# Shaping a minibinder against a putative bacterial endonuclease

The target is a bacterial protein containing a putative restriction endonuclease domain.

Target sequence: MQTLIKQKTITYQDYLKFPNDVKGEIIQGEFTMAVAPNSNHQFIITRLMILLSNSIDKNKSGYLFPAPIDVIFDHETMLEPDIVFVSKEKKEIIQKRGIFGTPDLVVEIISPISQYKDNVIKKEIYEKFGVKEYWLVNPYLKSIEILTLLDNKYQLFSEGFLEDDGNIIVNSKFIPNLETNLTEIFTENF

Starting binder, 64 residues: MSEPEITPEDLEEAAELVESYAPFLSPTDIEAFQGAIQSAKTGDPFLIRQLLRYVKRLMRKLRR

Here is the predicted structure of the unmutated complex.
């Protein structure tokens, strides 16, 4: 039972008519208003944007955007991933109002309350629309897990856990030579 | 990571563990653990492995 305001499906065209200060996501026609992220979330985005941008610039492989940015997958599916990468070969999907189509890579920074949404619901959406690489960044566990598409299904490609005796470096499959050291991401805990 | 399969009974035990230690856990810890359990109930091996990591973190927090 969806107990929120869901009397009818919401489309991207409906969203365009909302007041400018009403922002959120559309998942299967259901609108969910955005909640301001906490400072730890924003700090981690900053760390990731620095590391990812440096690699992307060296390789000239595409364009990187932090939230807020709208990604419109279809008329009833619009998400605002925390970080979006669009390869230069897909430059045409970058429009004035947002990304109209499927980006190559998205990053979601998981909170305790958003785990199911990010790990199950959004994972299925990104998989369905063909997002090639999905980063799940978990500040609670101090981990990064990278899923990539194989035969239209996500498979774990790379993972790292700062506080375990495991790997602390993760690698992108689709952004060449991108090594991400978790010690450079999880430097603070606000 | 070579781990045994997680059963529905294991998930119920994880939930009971959270409840028994709830007075010593922050609301954030409880939400994180409950979200991990809910996700693991889908049966996805990736999410079951994540639940084990949440259990490991919980145990570290409870050890003094």

The target's site includes a helical stretch from Pro112 to Lys123, a loop bearing Tyr140 and Leu141, strand residues Leu147 and Leu156, and acidic Glu159, Glu163 and Asp164. The binder meets it with helices 2 and 3. Below, residues numbered above 100 are the target's, and the rest are the binder's. All structures and binding effects here are computed, not measured.

## 1. p.Arg57Gln

In helix 3, Arg57 lies against Tyr140, hydrogen-bonds to its backbone and forms a salt bridge with Glu163. Would glutamine make predicted binding weaker or stronger?

Result: Probably neither. Gln57 keeps only the backbone bond, suggesting that the salt bridge is dispensable. The starting design remains the current lead.

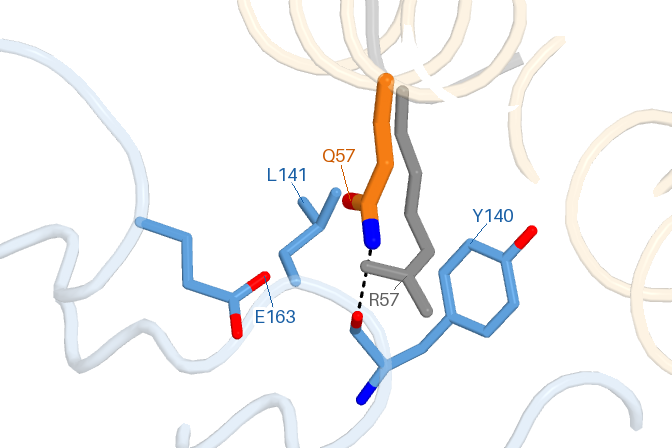
Close-up of p.Arg57Gln, old side chain gray and new orange, with target Tyr140, Leu141 and Glu163 in blue. Each close-up shows one of several predicted models, with close polar atoms joined by dashes; the description keeps to bonds found in a majority of the models.

## 2. p.Phe46Thr/p.Arg60Glu/p.Lys61Arg

Along helix 3, Phe46 nestles among Leu136, Glu145, Leu147 and Leu156, Arg60 pairs with Asp164, and Lys61 has no lasting partner. What outcome should we expect?

Result: Far weaker predicted binding, with no reliable placement on the target. Lost hydrophobic contact and repulsion from Asp164 could both contribute.

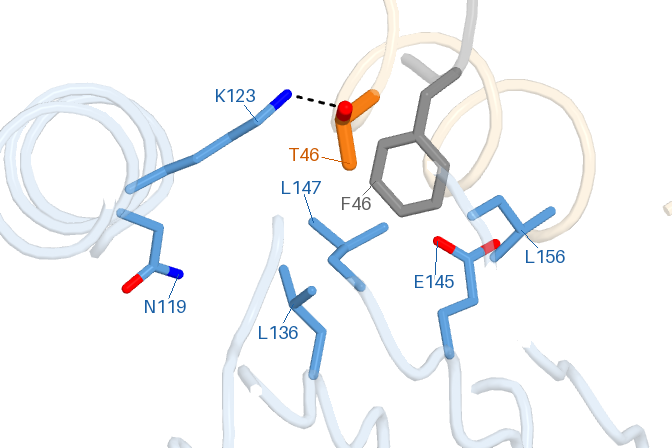
The p.Phe46Thr substitution beside target Leu136, Leu147 and Leu156.

## 3. p.Asp29Tyr/p.Ser39Leu/p.Arg53Gln

In helix 2, Asp29 hydrogen-bonds to Tyr140 and Ser39 grazes the helical stretch. In helix 3, Arg53 rests on Leu141 and Phe161 and pairs with Asp164. Is this variant expected to be a worse binder than the current lead?

Result: Yes, it is predicted to bind worse. Its placement is uncertain; lost polar contacts may matter, but no substitution can be singled out.

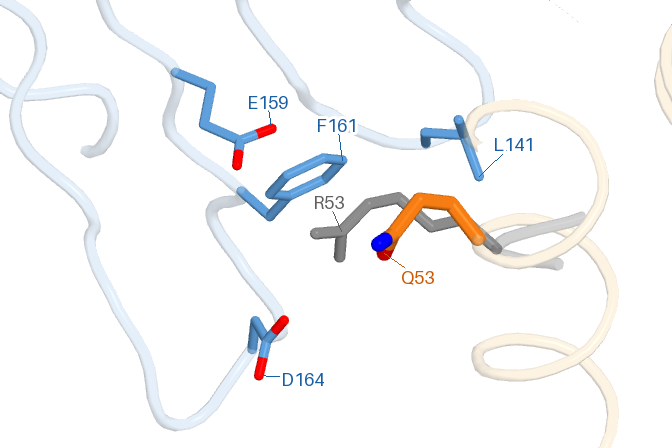
The p.Arg53Gln substitution near target Leu141, Phe161 and Asp164.

## 4. p.Asp29Tyr/p.Glu31Val/p.Ala36Tyr

On helix 2, Asp29 bonds to Tyr140, Glu31 brushes Pro112, Ile113 and Gln115, and Ala36 just reaches Gln115. These substitutions would impair recognition: true?

Result: True, and severely, by prediction. No dependable binding geometry emerges. Perhaps the bulky tyrosines crowd this face of the helix.

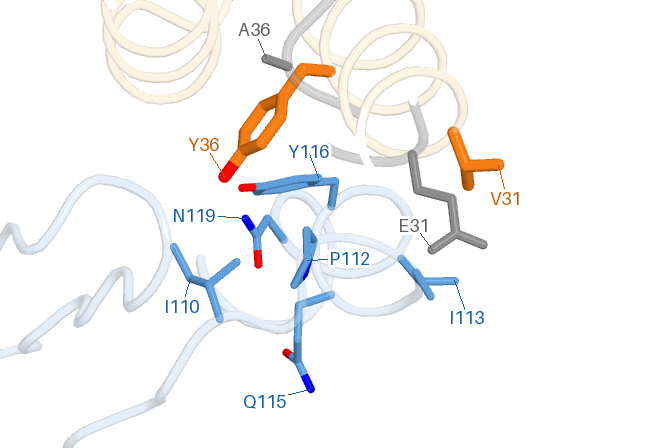
Substitutions p.Ala36Tyr/p.Glu31Val facing target Pro112, Ile113 and Gln115.

## 5. p.Gly35Arg/p.Phe46Gln/p.Tyr54Phe

Gly35 in helix 2 skims Gln115, and Phe46 covers the target's leucine patch. Tyr54 in helix 3 hydrogen-bonds to Gln115 and Asn138 and leans on Tyr140 and Leu141. Is this variant predicted to bind more weakly or more strongly?

Result: Much more weakly, by prediction, and its position is unresolved. Crowding at 35, polarity at 46 and the missing hydroxyl at 54 are all plausible causes.

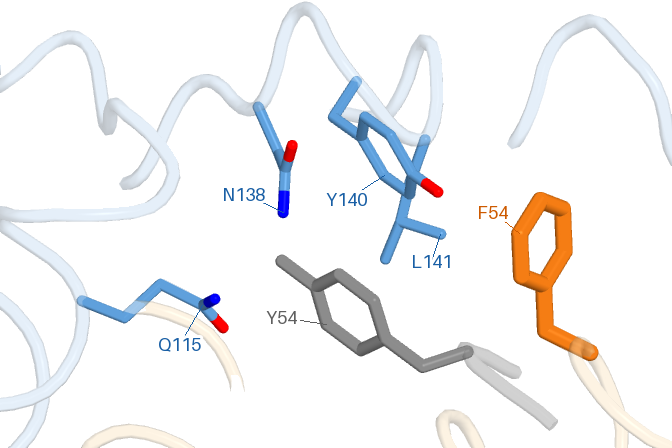
The p.Tyr54Phe substitution, overlaid on the earlier design's pose, with target Gln115, Asn138 and Tyr140.

## 6. p.Arg53Ile

Arg53 lies across Leu141 and Phe161, its charged tip meeting Asp164. What should isoleucine do?

Result: It is expected to impair binding. The complex cannot be modelled with confidence. Both isoleucine and the earlier glutamine lack arginine's charge and reach, so those features probably matter.

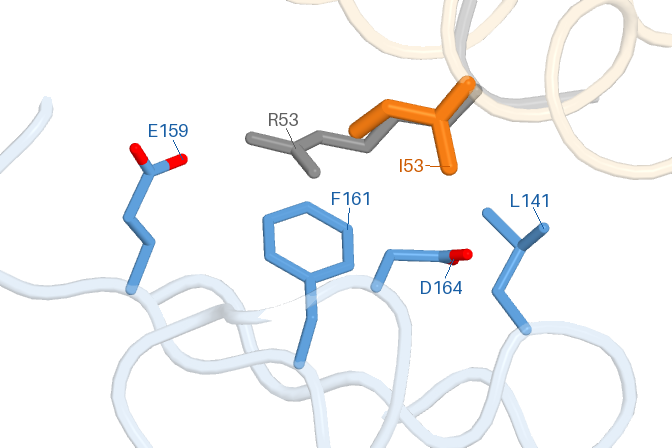
The p.Arg53Ile substitution beside target Leu141, Phe161 and Asp164.

## 7. p.Ala32Met

Ala32 in helix 2 touches Pro112 and Tyr140, and its backbone hydrogen-bonds to Gln115. Is methionine expected to make a worse binder?

Result: No, it is predicted to bind better, and this variant becomes the current lead. Met32 keeps the same partners, although Tyr54 stops resting against Gln115. The longer, flexible side chain may fill the space between the target's rings more fully.

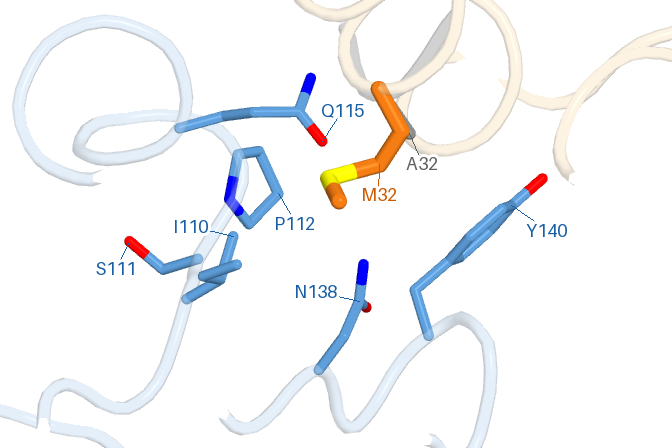
The p.Ala32Met substitution among target Pro112, Gln115 and Tyr140.

## 8. p.Arg57Lys

Arg57 now lies against Tyr140 and Leu141, retaining its backbone bond to Tyr140 and its bridge to Glu163. Is it true that lysine would impair recognition?

Result: Not true; modelled recognition improves, and Lys57 is carried forward. The contacts are unchanged and do not explain the gain.

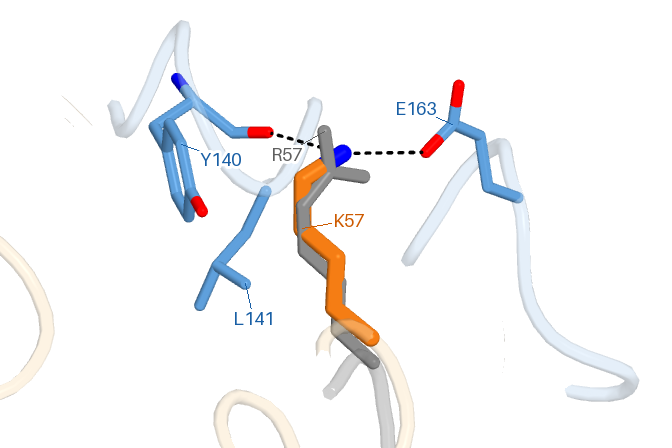
The p.Arg57Lys substitution near target Tyr140, Leu141 and Glu163.

## 9. p.Glu13Ala

Glu13, in helix 1, has no persistent target contact. Would alanine weaken or strengthen modelled binding?

Result: Probably neither, so the current lead stands. Ala13 also stays off the interface, and Phe46 slips from Leu156 without apparent cost.

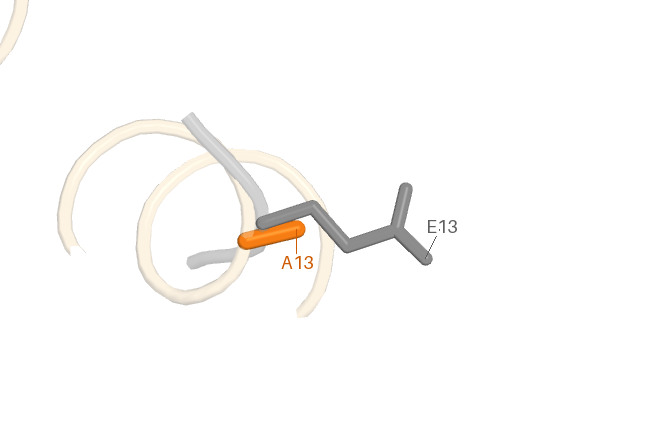
The p.Glu13Ala substitution, with no target residue close enough to draw.

## 10. p.Met32Trp/p.Phe33Tyr/p.Tyr54Glu

Met32 contacts Pro112 and Tyr140, neighboring Phe33 grazes Tyr140, and Tyr54 bonds to Gln115 and Asn138. How is binding expected to respond?

Result: It is predicted to be greatly impaired. Trp32 spreads over more of the target, Tyr33 has no stable contact, and Glu54 loses tyrosine's hydrogen bonds. That loss is a reasonable suspect, though it is not tested alone.

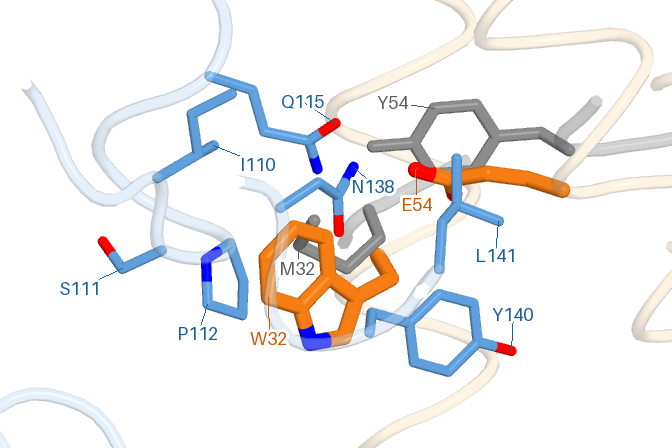
Substitutions p.Met32Trp/p.Tyr54Glu with target Pro112, Gln115, Asn138 and Tyr140.

## 11. p.Phe46Ala

The ring of Phe46 covers Leu136, Glu145, Leu147 and Leu156. Is the binder expected to be worse with alanine?

Result: Yes, predicted binding is far worse. Ala46 no longer holds the patch, and Gln50 stops lying against Glu145. A methyl group seems too small to bury these leucines.

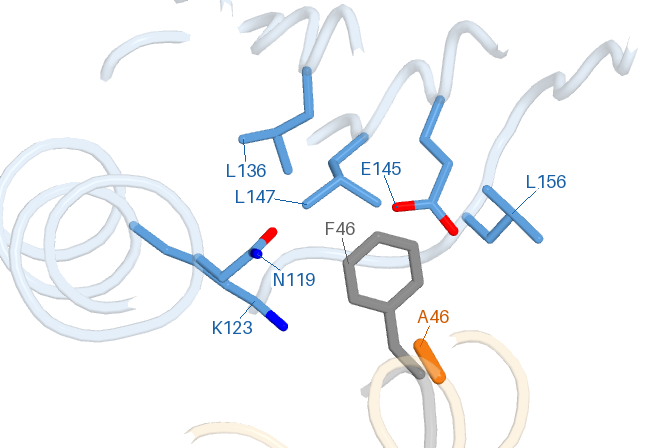
The p.Phe46Ala substitution opposite target Leu136, Leu147 and Leu156.

## 12. p.Glu19Leu/p.Phe46Leu/p.Leu47Asn

Glu19 in helix 1 lies off the interface, Phe46 occupies the leucine patch, and adjacent Leu47 touches Asn119. Recognition would suffer: true?

Result: Not true; it is expected to improve, and all three substitutions enter the current lead. Leu46 retains Leu147 and Leu156, Asn47 hydrogen-bonds to Lys123 and the Asn119 backbone, and Leu19 stays unengaged. The new bonds may outweigh those Gln50 loses to Asn119 and Glu145, but individual credit remains uncertain.

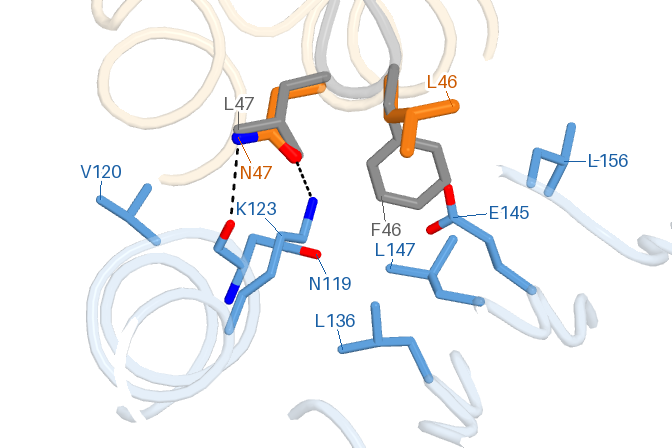
Substitutions p.Phe46Leu/p.Leu47Asn with target Asn119, Lys123, Leu147 and Leu156.

## 13. p.Thr28Glu

Thr28 in helix 2 rests against Tyr140. Would glutamate loosen or tighten computed binding?

Result: Probably neither, and Thr28 stays. Glu28 also meets Tyr140, which suggests that either side chain can supply this contact.

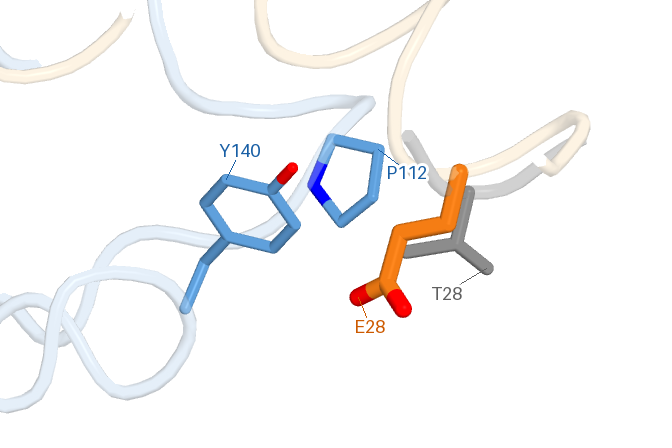
The p.Thr28Glu substitution near target Pro112 and Tyr140.

## 14. p.Thr28Glu/p.Met32Trp/p.Gln38Phe

Along helix 2, Thr28 meets Tyr140, Met32 meets Pro112 and Tyr140, and Gln38 meets Tyr116. What is the expected outcome?

Result: Predicted binding is comparable, so the current lead is kept. Glu28 only grazes Tyr140, Trp32 extends to Ile110 and Ser111, and Phe38 stays on Tyr116. Tryptophan appears tolerable here, strengthening the suspicion of Glu54 in variant 10.

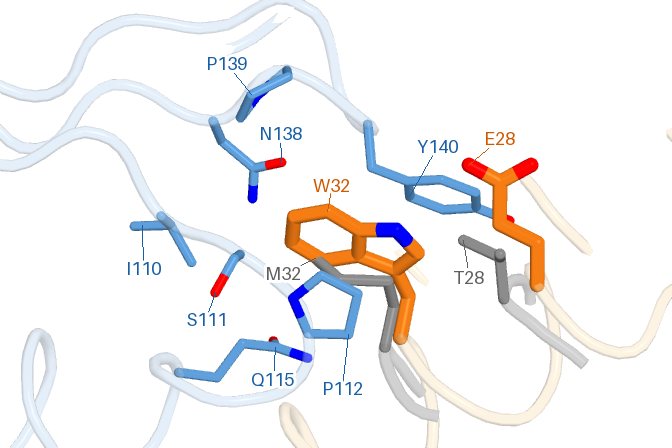
Substitutions p.Met32Trp/p.Thr28Glu with target Ile110, Pro112 and Tyr140.

## 15. p.Glu31Asp

Glu31 in helix 2 now rests on Pro112. Is the shorter aspartate predicted to make a worse binder?

Result: No, computed binding is about the same, and Glu31 stays. Asp31 merely brushes Pro112 and Gln115, so the closer contact probably contributes little.

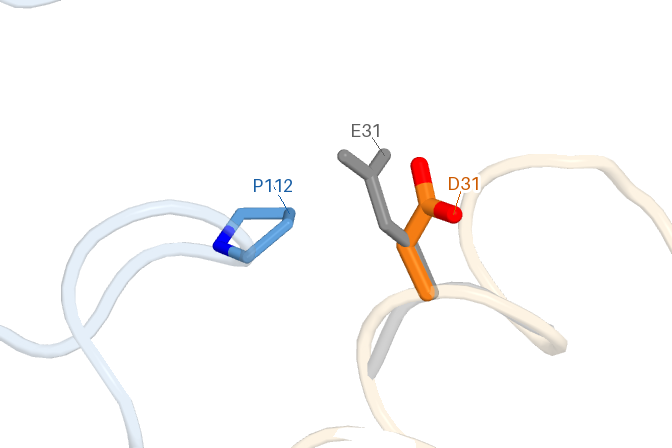
The p.Glu31Asp substitution beside target Pro112.

## What does this target want?

The best design overall is variant 12, carrying p.Glu19Leu/p.Ala32Met/p.Phe46Leu/p.Leu47Asn/p.Arg57Lys. Its interface is confidently modelled, and it is predicted to bind far better than the starting design.

Final sequence: MSEPEITPEDLEEAAELVLSYAPFLSPTDIEMFQGAIQSAKTGDPLNIRQLLRYVKKLMRKLRR

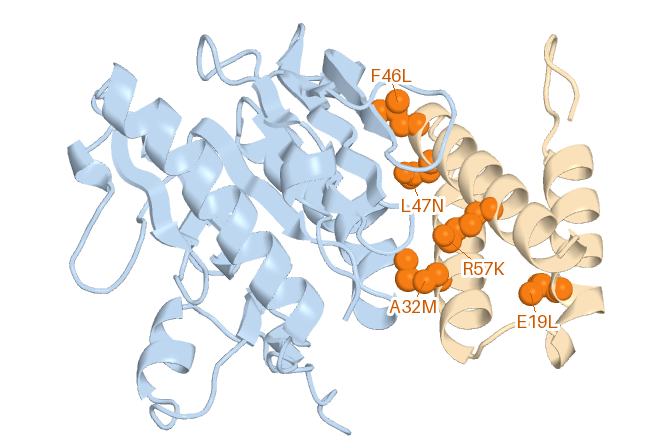
The final complex, target pale blue and binder pale orange, with side chains changed from the start as orange spheres.

On binder helix 2, the predictions favor methionine over alanine at 32, against Pro112 and Tyr140. On helix 3, they favor a substantial hydrophobic residue at 46 for the leucine patch, arginine at 53 reaching Asp164, and lysine at 57 beside Tyr140. Hydrogen-bonding Asn47 and Tyr54 also look useful, though that evidence comes from combined substitutions. Salt bridges from Asp44 to Lys123, Arg49 to Glu159 and Arg60 to Asp164 round out the modelled interface.

The predictions argue against a small residue at 46 or an uncharged one at 53. More tentatively, they discourage polar residues at 46, acids at 54 or 60, and bulky replacements at 29, 35, 36 or 39.